Client: The target is a COQ10 START domain-containing coenzyme Q-binding protein from Bacteroidota, with this sequence: MRPKRLEFTSIVPRSLEETWDFFSRPENLEKLTPEDVSFNILSPVQGVKMYEGMIIQYRVSPFPGFSTDWVTEITQIKHHHHFIDDQRVGPFALWHHQHFFQSLGPNRTEMKDILHYAAPLGPLGTLADLIFVNRQVRGIFEAREAAIKRLFPE

The starting design is an 85-residue minibinder: NHEEEDLEDDEEIRETIDELFDEKGENAADELFNFLSDFFSPSFIKQARKEFSQADPSREGQKQFLKTFLIDFHRGLFAKERANQ

Structure prediction before any mutation:
Amino acid sequence: MRPKRLEFTSIVPRSLEETWDFFSRPENLEKLTPEDVSFNILSPVQGVKMYEGMIIQYRVSPFPGFSTDWVTEITQIKHHHHFIDDQRVGPFALWHHQHFFQSLGPNRTEMKDILHYAAPLGPLGTLADLIFVNRQVRGIFEAREAAIKRLFPE
Amino acid sequence: NHEEEDLEDDEEIRETIDELFDEKGENAADELFNFLSDFFSPSFIKQARKEFSQADPSREGQKQFLKTFLIDFHRGLFAKERANQ
Repeated sequence: MRPKRLEFTSIVPRSLEETWDFFSRPENLEKLTPEDVSFNILSPVQGVKMYEGMIIQYRVSPFPGFSTDWVTEITQIKHHHHFIDDQRVGPFALWHHQHFFQSLGPNRTEMKDILHYAAPLGPLGTLADLIFVNRQVRGIFEAREAAIKRLFPE
Repeated sequence: NHEEEDLEDDEEIRETIDELFDEKGENAADELFNFLSDFFSPSFIKQARKEFSQADPSREGQKQFLKTFLIDFHRGLFAKERANQ
């Protein structure tokens, strides 16, 4: 198993409070995923703010013909600072995603994502990561950057 | 620094092929080709299996063929991405 660490930074032209309110609501997660990745929240999250211990179930289709269930737990929340989501059931051997928020001014928030993941156990999982999965994971965050610009115009 | 990233990926591929053979023994090559068939055309996999069958059949010969094959393919993928940027 070879865990990978990825880090991404985005600037949201909104206050820390507004940015946190949007990103701490699980119903908004679908708005941030790439259009070429099917991502359906199955849990009842309409109007819900995340809380520590919250379980969220998704159906994810990262490639045509491949569909998997994903269960996330929100394991830590520090209001206006960060939250962490951890995979409990899913395709990865490890998925630990930290979301940090820092005010850069009244209408400017820095978001930093630190992701630790490991492909499925064994050498075939490692090859899948090298050939395909690492690029797809990076692509999710690139699409998220584009979505932020679309959702939060200057 | 693309060269440095390519060398790290090459080494990871080599280590991973060694691990595959340690885990699967004589089944390693079939497991790899079956896995690759989920991502590549049947004709590409058929040609790769044919070339593999013509290579040195010893365990070390099989490893060397698969390492070279995957390193060359992986570098071809990244070269195409870089040229498109």

How does it sit?

Consultant: Every structure and outcome here is a computed prediction, with no binding measurements behind it. The binder lies against a largely hydrophobic helical stretch of the target. From binder helix 1, Thr16 and Leu20 together cover target Pro123, Leu124, Thr126 and Leu127. From helix 2, Phe35 meets target Leu124, Leu127 and Ala128, and Phe39 meets target Phe132. Helix 4 sets Leu70 against target Leu127. Binder glutamates form salt bridges with target Arg2, Lys4 and Arg135.

Client: Each step builds on the best design so far, the parent sequence. Is complex formation favoured or disfavoured by Asp38 to Ala, Phe40 to Met and Phe73 to Tyr?

Consultant: Strongly favoured, in the prediction. In helix 4, Phe73 has no steady partner, whereas Tyr73 lies against target Ile131 and Phe132. Loop residue 40 goes from grazing target Ile131 to resting on Phe132, while residue 38 only brushes target Phe66 either way. Fuller cover of this hydrophobic patch may explain the gain, though no single swap can take the credit. All three enter the parent sequence.

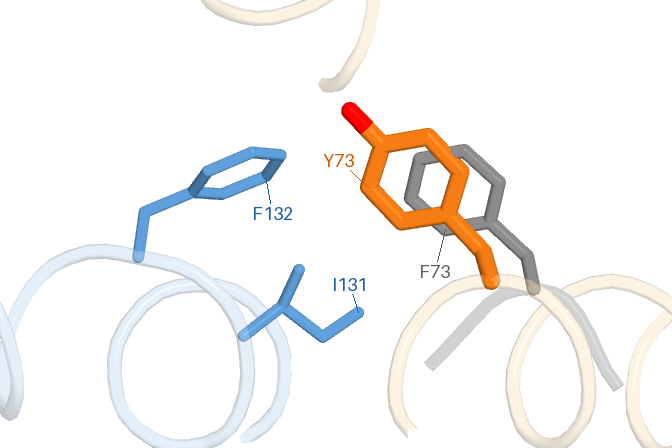
Phe73 to Tyr beside target Ile131 and Phe132, with the old side chain gray, the new one orange and target residues blue. In every panel, a dashed line is a polar contact in that particular model; the description keeps to bonds found in a majority of the models.

Client: What's the binding outcome of Ala38 to Ile?

Consultant: No meaningful shift is predicted. Alanine at this helix 2 position skims target Phe66, and isoleucine finds no steady partner, so its extra bulk seems to go unused. Ala38 stays.

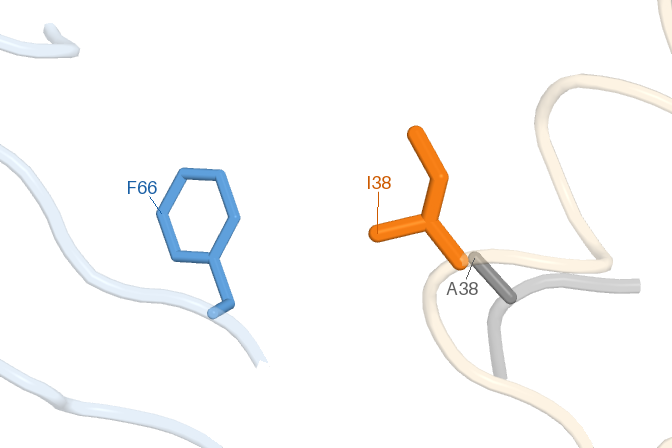
Ala38 to Ile, with target Phe66.

Client: If Leu20 to Asp, Glu23 to Lys and Leu77 to Ser go in, is the complex more or less stable?

Consultant: Far less stable, as modelled. In the parent sequence, Leu20 covers target Pro123 and Leu124, Glu23 also meets that proline, and Leu77 leans on target Arg135. The variant cannot be placed reliably, so its contacts are unknown. A charged aspartate facing nonpolar side chains is one plausible cause. None of the swaps is kept.

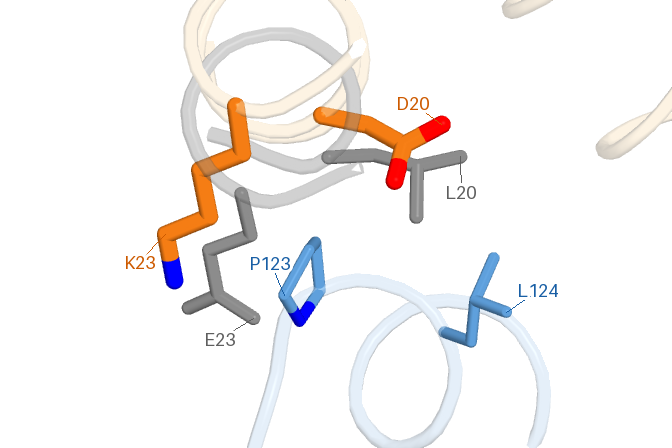
Leu20 to Asp and Glu23 to Lys, with target Pro123 and Leu124.

Client: Tell me if Phe35 to Asp compromises binding.

Consultant: Yes, predicted binding is badly compromised. The ring spans target Leu124 and Ala128, while aspartate reaches only the leucine. A carboxylate here probably gives up water without gaining a polar partner. Phe35 stays.

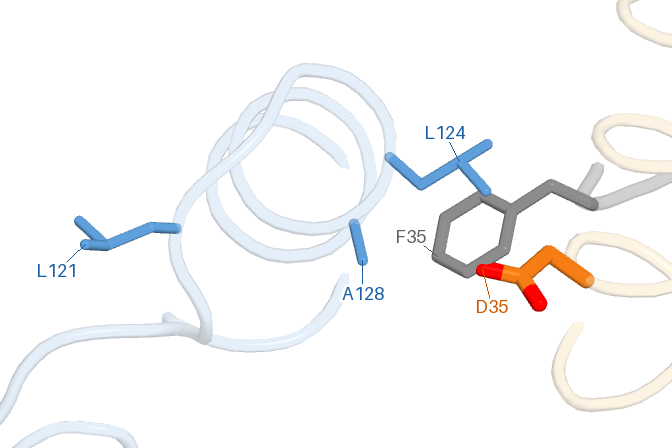
Phe35 to Asp, with target Leu121, Leu124 and Ala128.

Client: Predict the direction in which Phe78 to Leu shifts affinity.

Consultant: Upward; affinity is expected to rise. Both side chains, on helix 4, only graze target Arg135, so local contacts don't explain it. Elsewhere, binder Ile13 gains target Leu127 and Leu130, and binder His74 trades a hydrogen bond to the Leu130 backbone for packing against that residue, while binder Leu32 loses Leu127. The smaller side chain may let the helices settle differently. Leu78 joins the parent sequence.

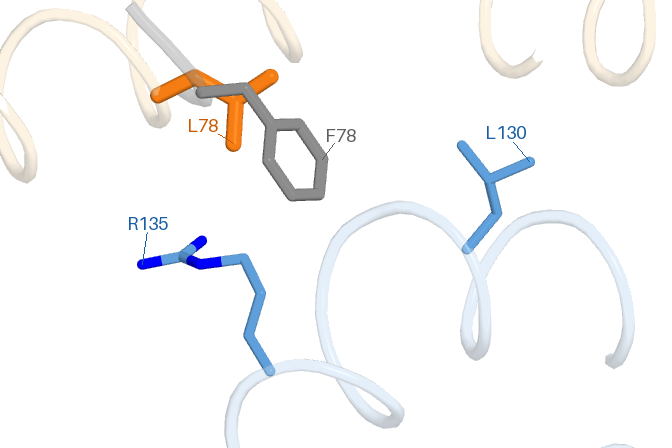
Phe78 to Leu, with target Leu130 and Arg135.

Client: Does Glu81 to Asp favour or disfavour complex formation?

Consultant: Neither; predicted formation is essentially unaffected. The shorter acid on helix 4 no longer lies along target Arg135 but preserves the salt bridge, suggesting that the extra length matters little. Glu81 stays.

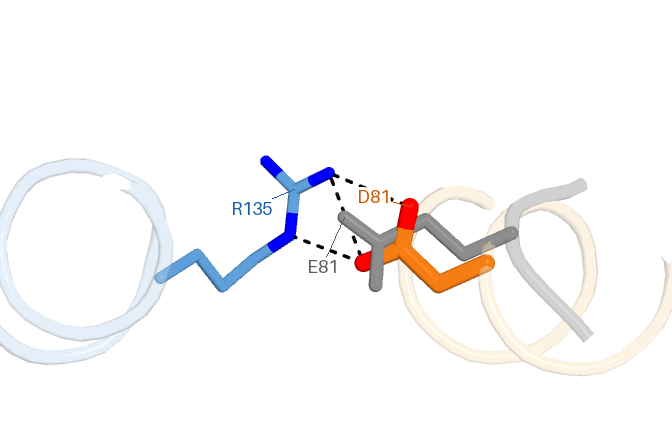
Glu81 to Asp, with target Arg135.

Client: What's the binding outcome of Phe39 to Tyr, Leu77 to Gln and Ala79 to Lys?

Consultant: No meaningful shift in computed binding. Tyr39 holds target Ala128 and Phe132 as phenylalanine does. Residue 77 gives up only glancing contacts with target Ile131 and Phe132, and residue 79 has no steady partner in either form. The main packing appears to survive, and the parent sequence stands.

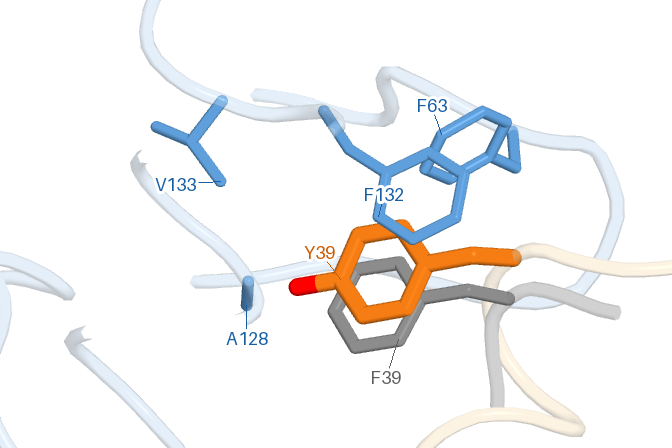
Phe39 to Tyr, with target Phe63, Ala128, Phe132 and Val133.

Client: With Phe39 to Tyr alone, is the complex more or less stable?

Consultant: About equally stable, by prediction. Either ring sits against target Ala128 and Phe132, so the added hydroxyl seems to be tolerated without contributing much. Phe39 stays.

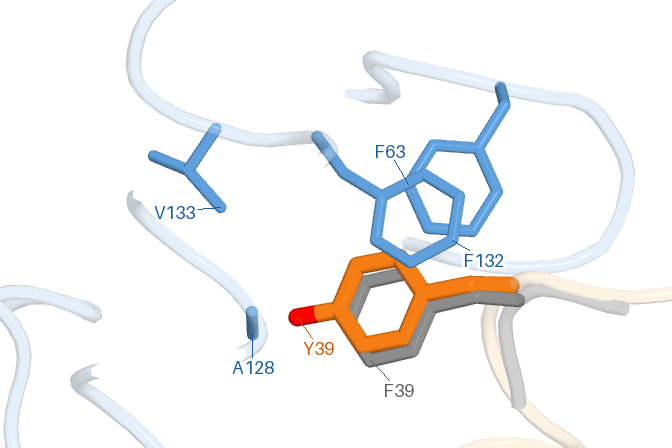
Phe39 to Tyr as a single swap, with target Phe63, Ala128, Phe132 and Val133.

Client: Tell me if Ile17 to Trp, Phe39 to Gly and Glu81 to Asp compromise binding.

Consultant: Yes, severely in the prediction, and no dependable arrangement emerges. Glycine removes the ring covering target Ala128 and Phe132 and tends to loosen helices. Tryptophan may crowd the spot where Ile17 brushes target Leu127. Asp81 is tolerated alone, so suspicion falls on the other two swaps. All three are dropped.

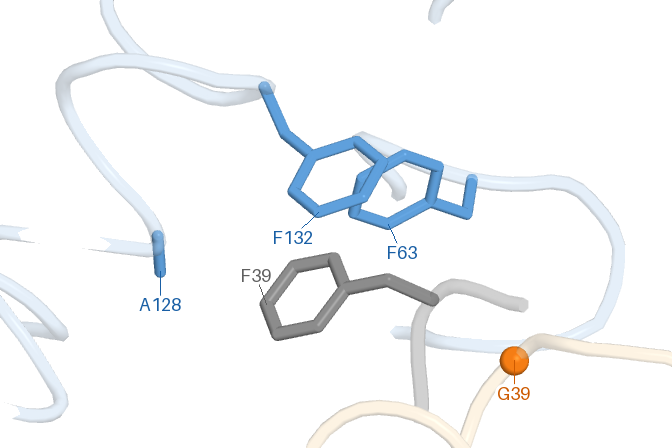
Phe39 to Gly, laid onto the parent sequence's pose, with target Phe63, Ala128 and Phe132.

Client: Which way do Ile13 to His, Tyr73 to Gly and Leu78 to Tyr shift affinity?

Consultant: Downward; predicted affinity drops steeply. In the parent sequence, Ile13 meets target Leu127 and Leu130, Tyr73 covers target Ile131 and Phe132, and Leu78 skims target Arg135. The variant has no trustworthy placement. Disturbing two hydrophobic contact sites at once could account for the drop, but the effects can't be separated. Nothing carries forward.

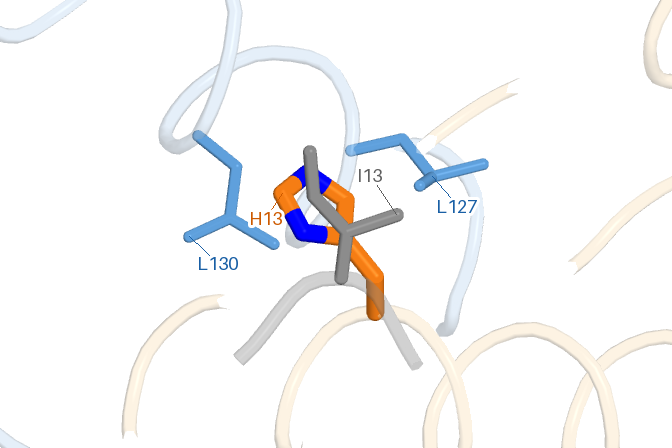
Ile13 to His, with target Leu127 and Leu130.

Client: Is complex formation favoured or disfavoured by Leu70 to Arg?

Consultant: Heavily disfavoured, as modelled. Leu70 fits against target Leu127 and Ile131, and with arginine the binder's position becomes uncertain. A long, charged side chain probably cannot be accommodated against those nonpolar residues. Leu70 stays.

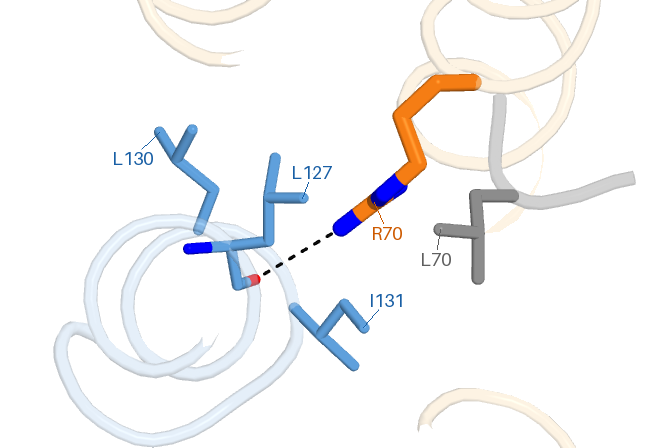
Leu70 to Arg, with target Leu127, Leu130 and Ile131.

Client: What's the binding outcome of Phe39 to Val?

Consultant: A predicted reduction. Valine keeps target Phe132 but loses Ala128, and new polar links from helix 1 to target Arg2 don't make up the difference. Since tyrosine is tolerated, this position seems to need a ring's reach. Phe39 stays.

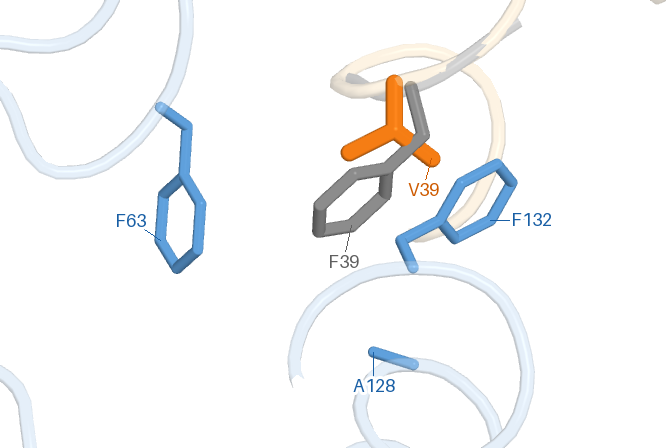
Phe39 to Val, with target Phe63, Ala128 and Phe132.

Client: If His74 to Phe goes in, is the complex more or less stable?

Consultant: Less stable, by prediction. His74 on helix 4 touches target Leu130 and Ile131, while phenylalanine keeps only the leucine. Binder Ile13, Leu32 and Met40 also lose contacts, although Glu12 and Phe39 gain some. The larger ring may nudge the interface out of its fit, despite being more hydrophobic. His74 stays.

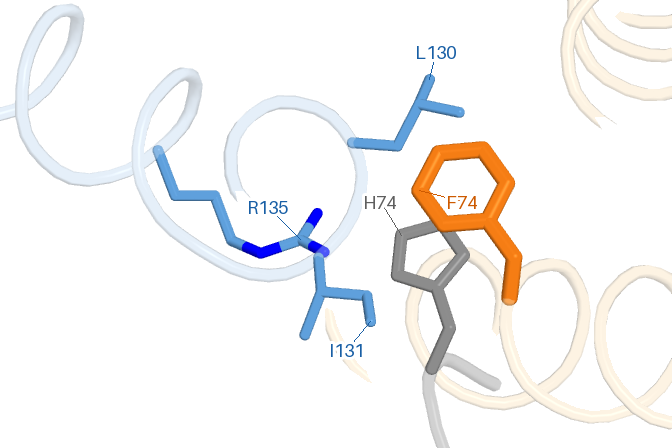
His74 to Phe, with target Leu130, Ile131 and Arg135.

Client: Tell me if Glu31 to Ala, Leu36 to Glu and Leu77 to Lys compromise binding.

Consultant: Yes, computed binding suffers greatly. Residue 31 grazes target Leu124 either way, Glu36 loses leucine's faint touch on target Phe132, and Lys77 still brushes target Ile131 and Phe132 but leaves Arg135. Such light contacts hardly explain the loss. Binder Leu32, Phe39 and His74 lose packing too, so the new charges may disturb how the helices sit. The parent sequence stands.

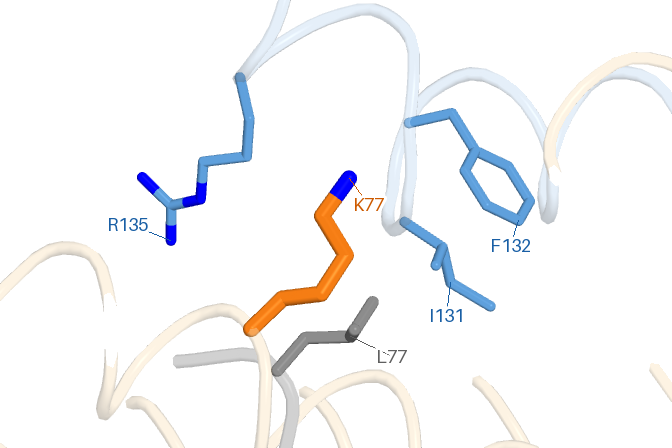
Leu77 to Lys, with target Ile131, Phe132 and Arg135.

Client: Predict the direction in which Phe35 to Val shifts affinity.

Consultant: Upward; modelled affinity rises. The ring reaches target Leu121, Leu124 and Ala128, and valine only Leu124. However, binder Ile17 and Leu32 now settle on target Leu127, and binder Glu31 on Leu124. A compact side chain may let its neighbours close in, provided it is nonpolar, as the aspartate result suggests. Val35 enters the parent sequence.

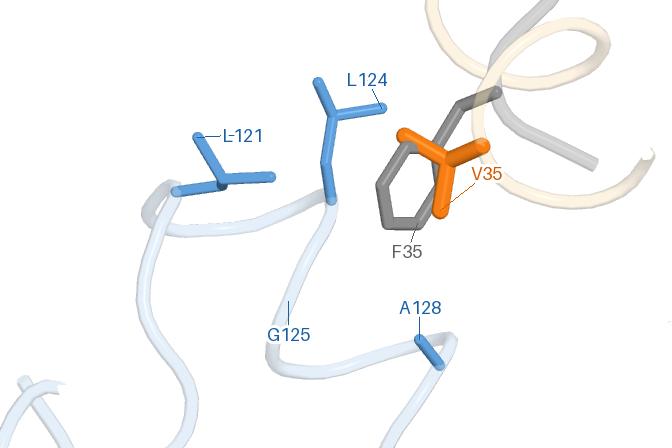
Phe35 to Val, with target Leu121, Leu124, Gly125 and Ala128.

Client: Does Leu32 to Ser favour or disfavour complex formation?

Consultant: It is predicted to disfavour it. Leu32 on helix 2 rests against target Leu124 and Leu127, which the small, polar serine scarcely reaches. Binder Ile13 and His74 lose packing as well, suggesting that this leucine steadies the wider interface. It stays.

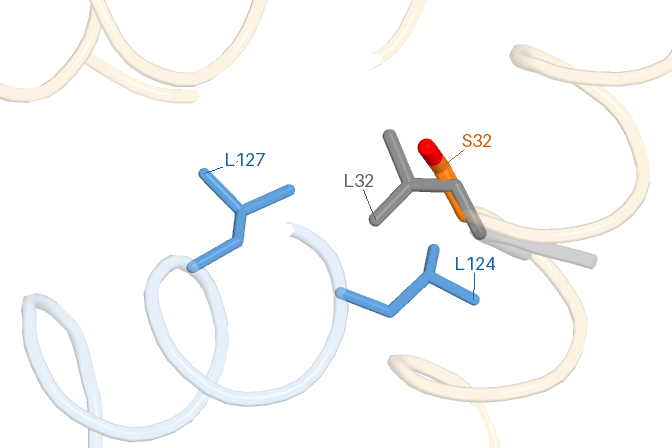
Leu32 to Ser, with target Leu124 and Leu127.

Client: What's the binding outcome of Leu36 to Val?

Consultant: No meaningful shift is expected. Valine on helix 2 sits against target Phe132, which leucine only grazes, but the added contact brings no clear benefit. Either nonpolar side chain seems adequate, and Leu36 stays.

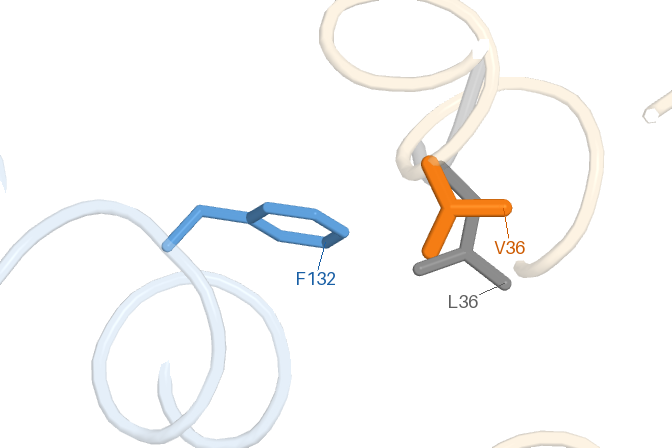
Leu36 to Val, with target Phe132.

Client: With Lys24 to Val, is the complex more or less stable?

Consultant: About equally stable, as computed. Neither side chain at this helix 1 position engages the target steadily, which is probably why removing the charge matters little. Lys24 stays.

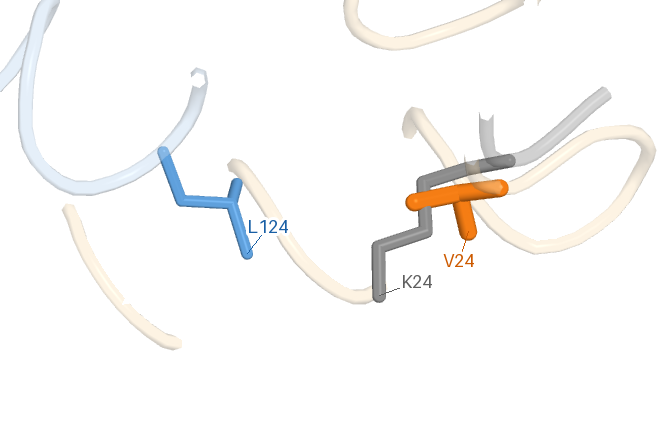
Lys24 to Val, with target Leu124.

Client: Tell me if Glu12 to Phe, Leu32 to Val and His74 to Leu compromise binding.

Consultant: Yes, predicted binding falls sharply. In the parent sequence, Glu12 and His74 share target Leu130, His74 also meets target Ile131, and Leu32 bridges target Leu124 and Leu127. The variant can't be positioned with confidence. All the replacements are hydrophobic, so poor shape matching may be the trouble, though no swap can be singled out. None is kept.

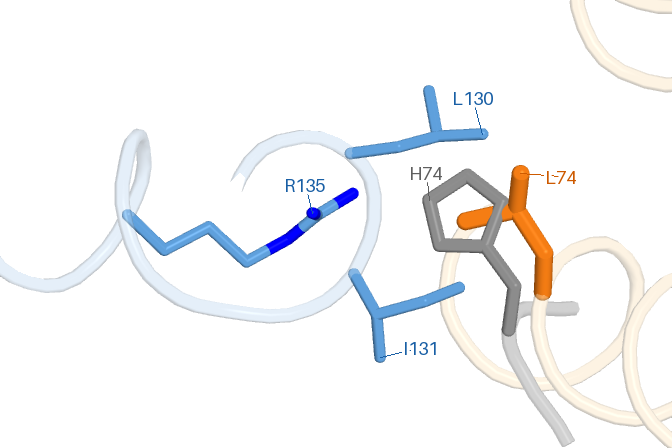
His74 to Leu, with target Leu130, Ile131 and Arg135.

Client: Which design is best overall?

Consultant: The one carrying Phe35 to Val, Asp38 to Ala, Phe40 to Met, Phe73 to Tyr and Phe78 to Leu, predicted to bind far better than the start: NHEEEDLEDDEEIRETIDELFDEKGENAADELFNVLSAFMSPSFIKQARKEFSQADPSREGQKQFLKTFLIDYHRGLLAKERANQ

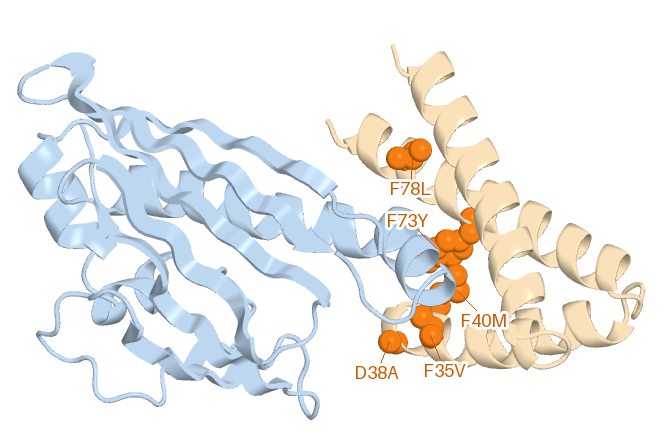
The whole final complex, with the target pale blue, the binder pale orange and side chains that differ from the start as orange spheres.

Client: What does this target want from a binder?

Consultant: The predictions favour closely fitted, mostly nonpolar cover from target Pro123 to Val133. Binder Ile13, Thr16, Ile17, Leu20, Leu32, Val35 and Leu70 surround the part holding target Leu124 and Leu127. Binder Phe39, Met40, Tyr73, His74 and Leu77 cover the part around target Ile131 and Phe132. At the edges, binder Glu19 and Glu81 pair with target Arg2 and Arg135, and aspartate serves about as well at 81.

In the binder, single swaps point to an aromatic ring at 39, leucine at 32 and 70, histidine over phenylalanine at 74, and nonpolar side chains smaller than phenylalanine at 35 and 78. Met40 and Tyr73 are supported only as part of a group, while 24, 36 and 38 accept the nonpolar alternatives tried. The predictions argue against charge facing the hydrophobic patch, as with Asp35 or Arg70, against shrinking 32 or 39, and against assuming that a larger or greasier side chain fits better.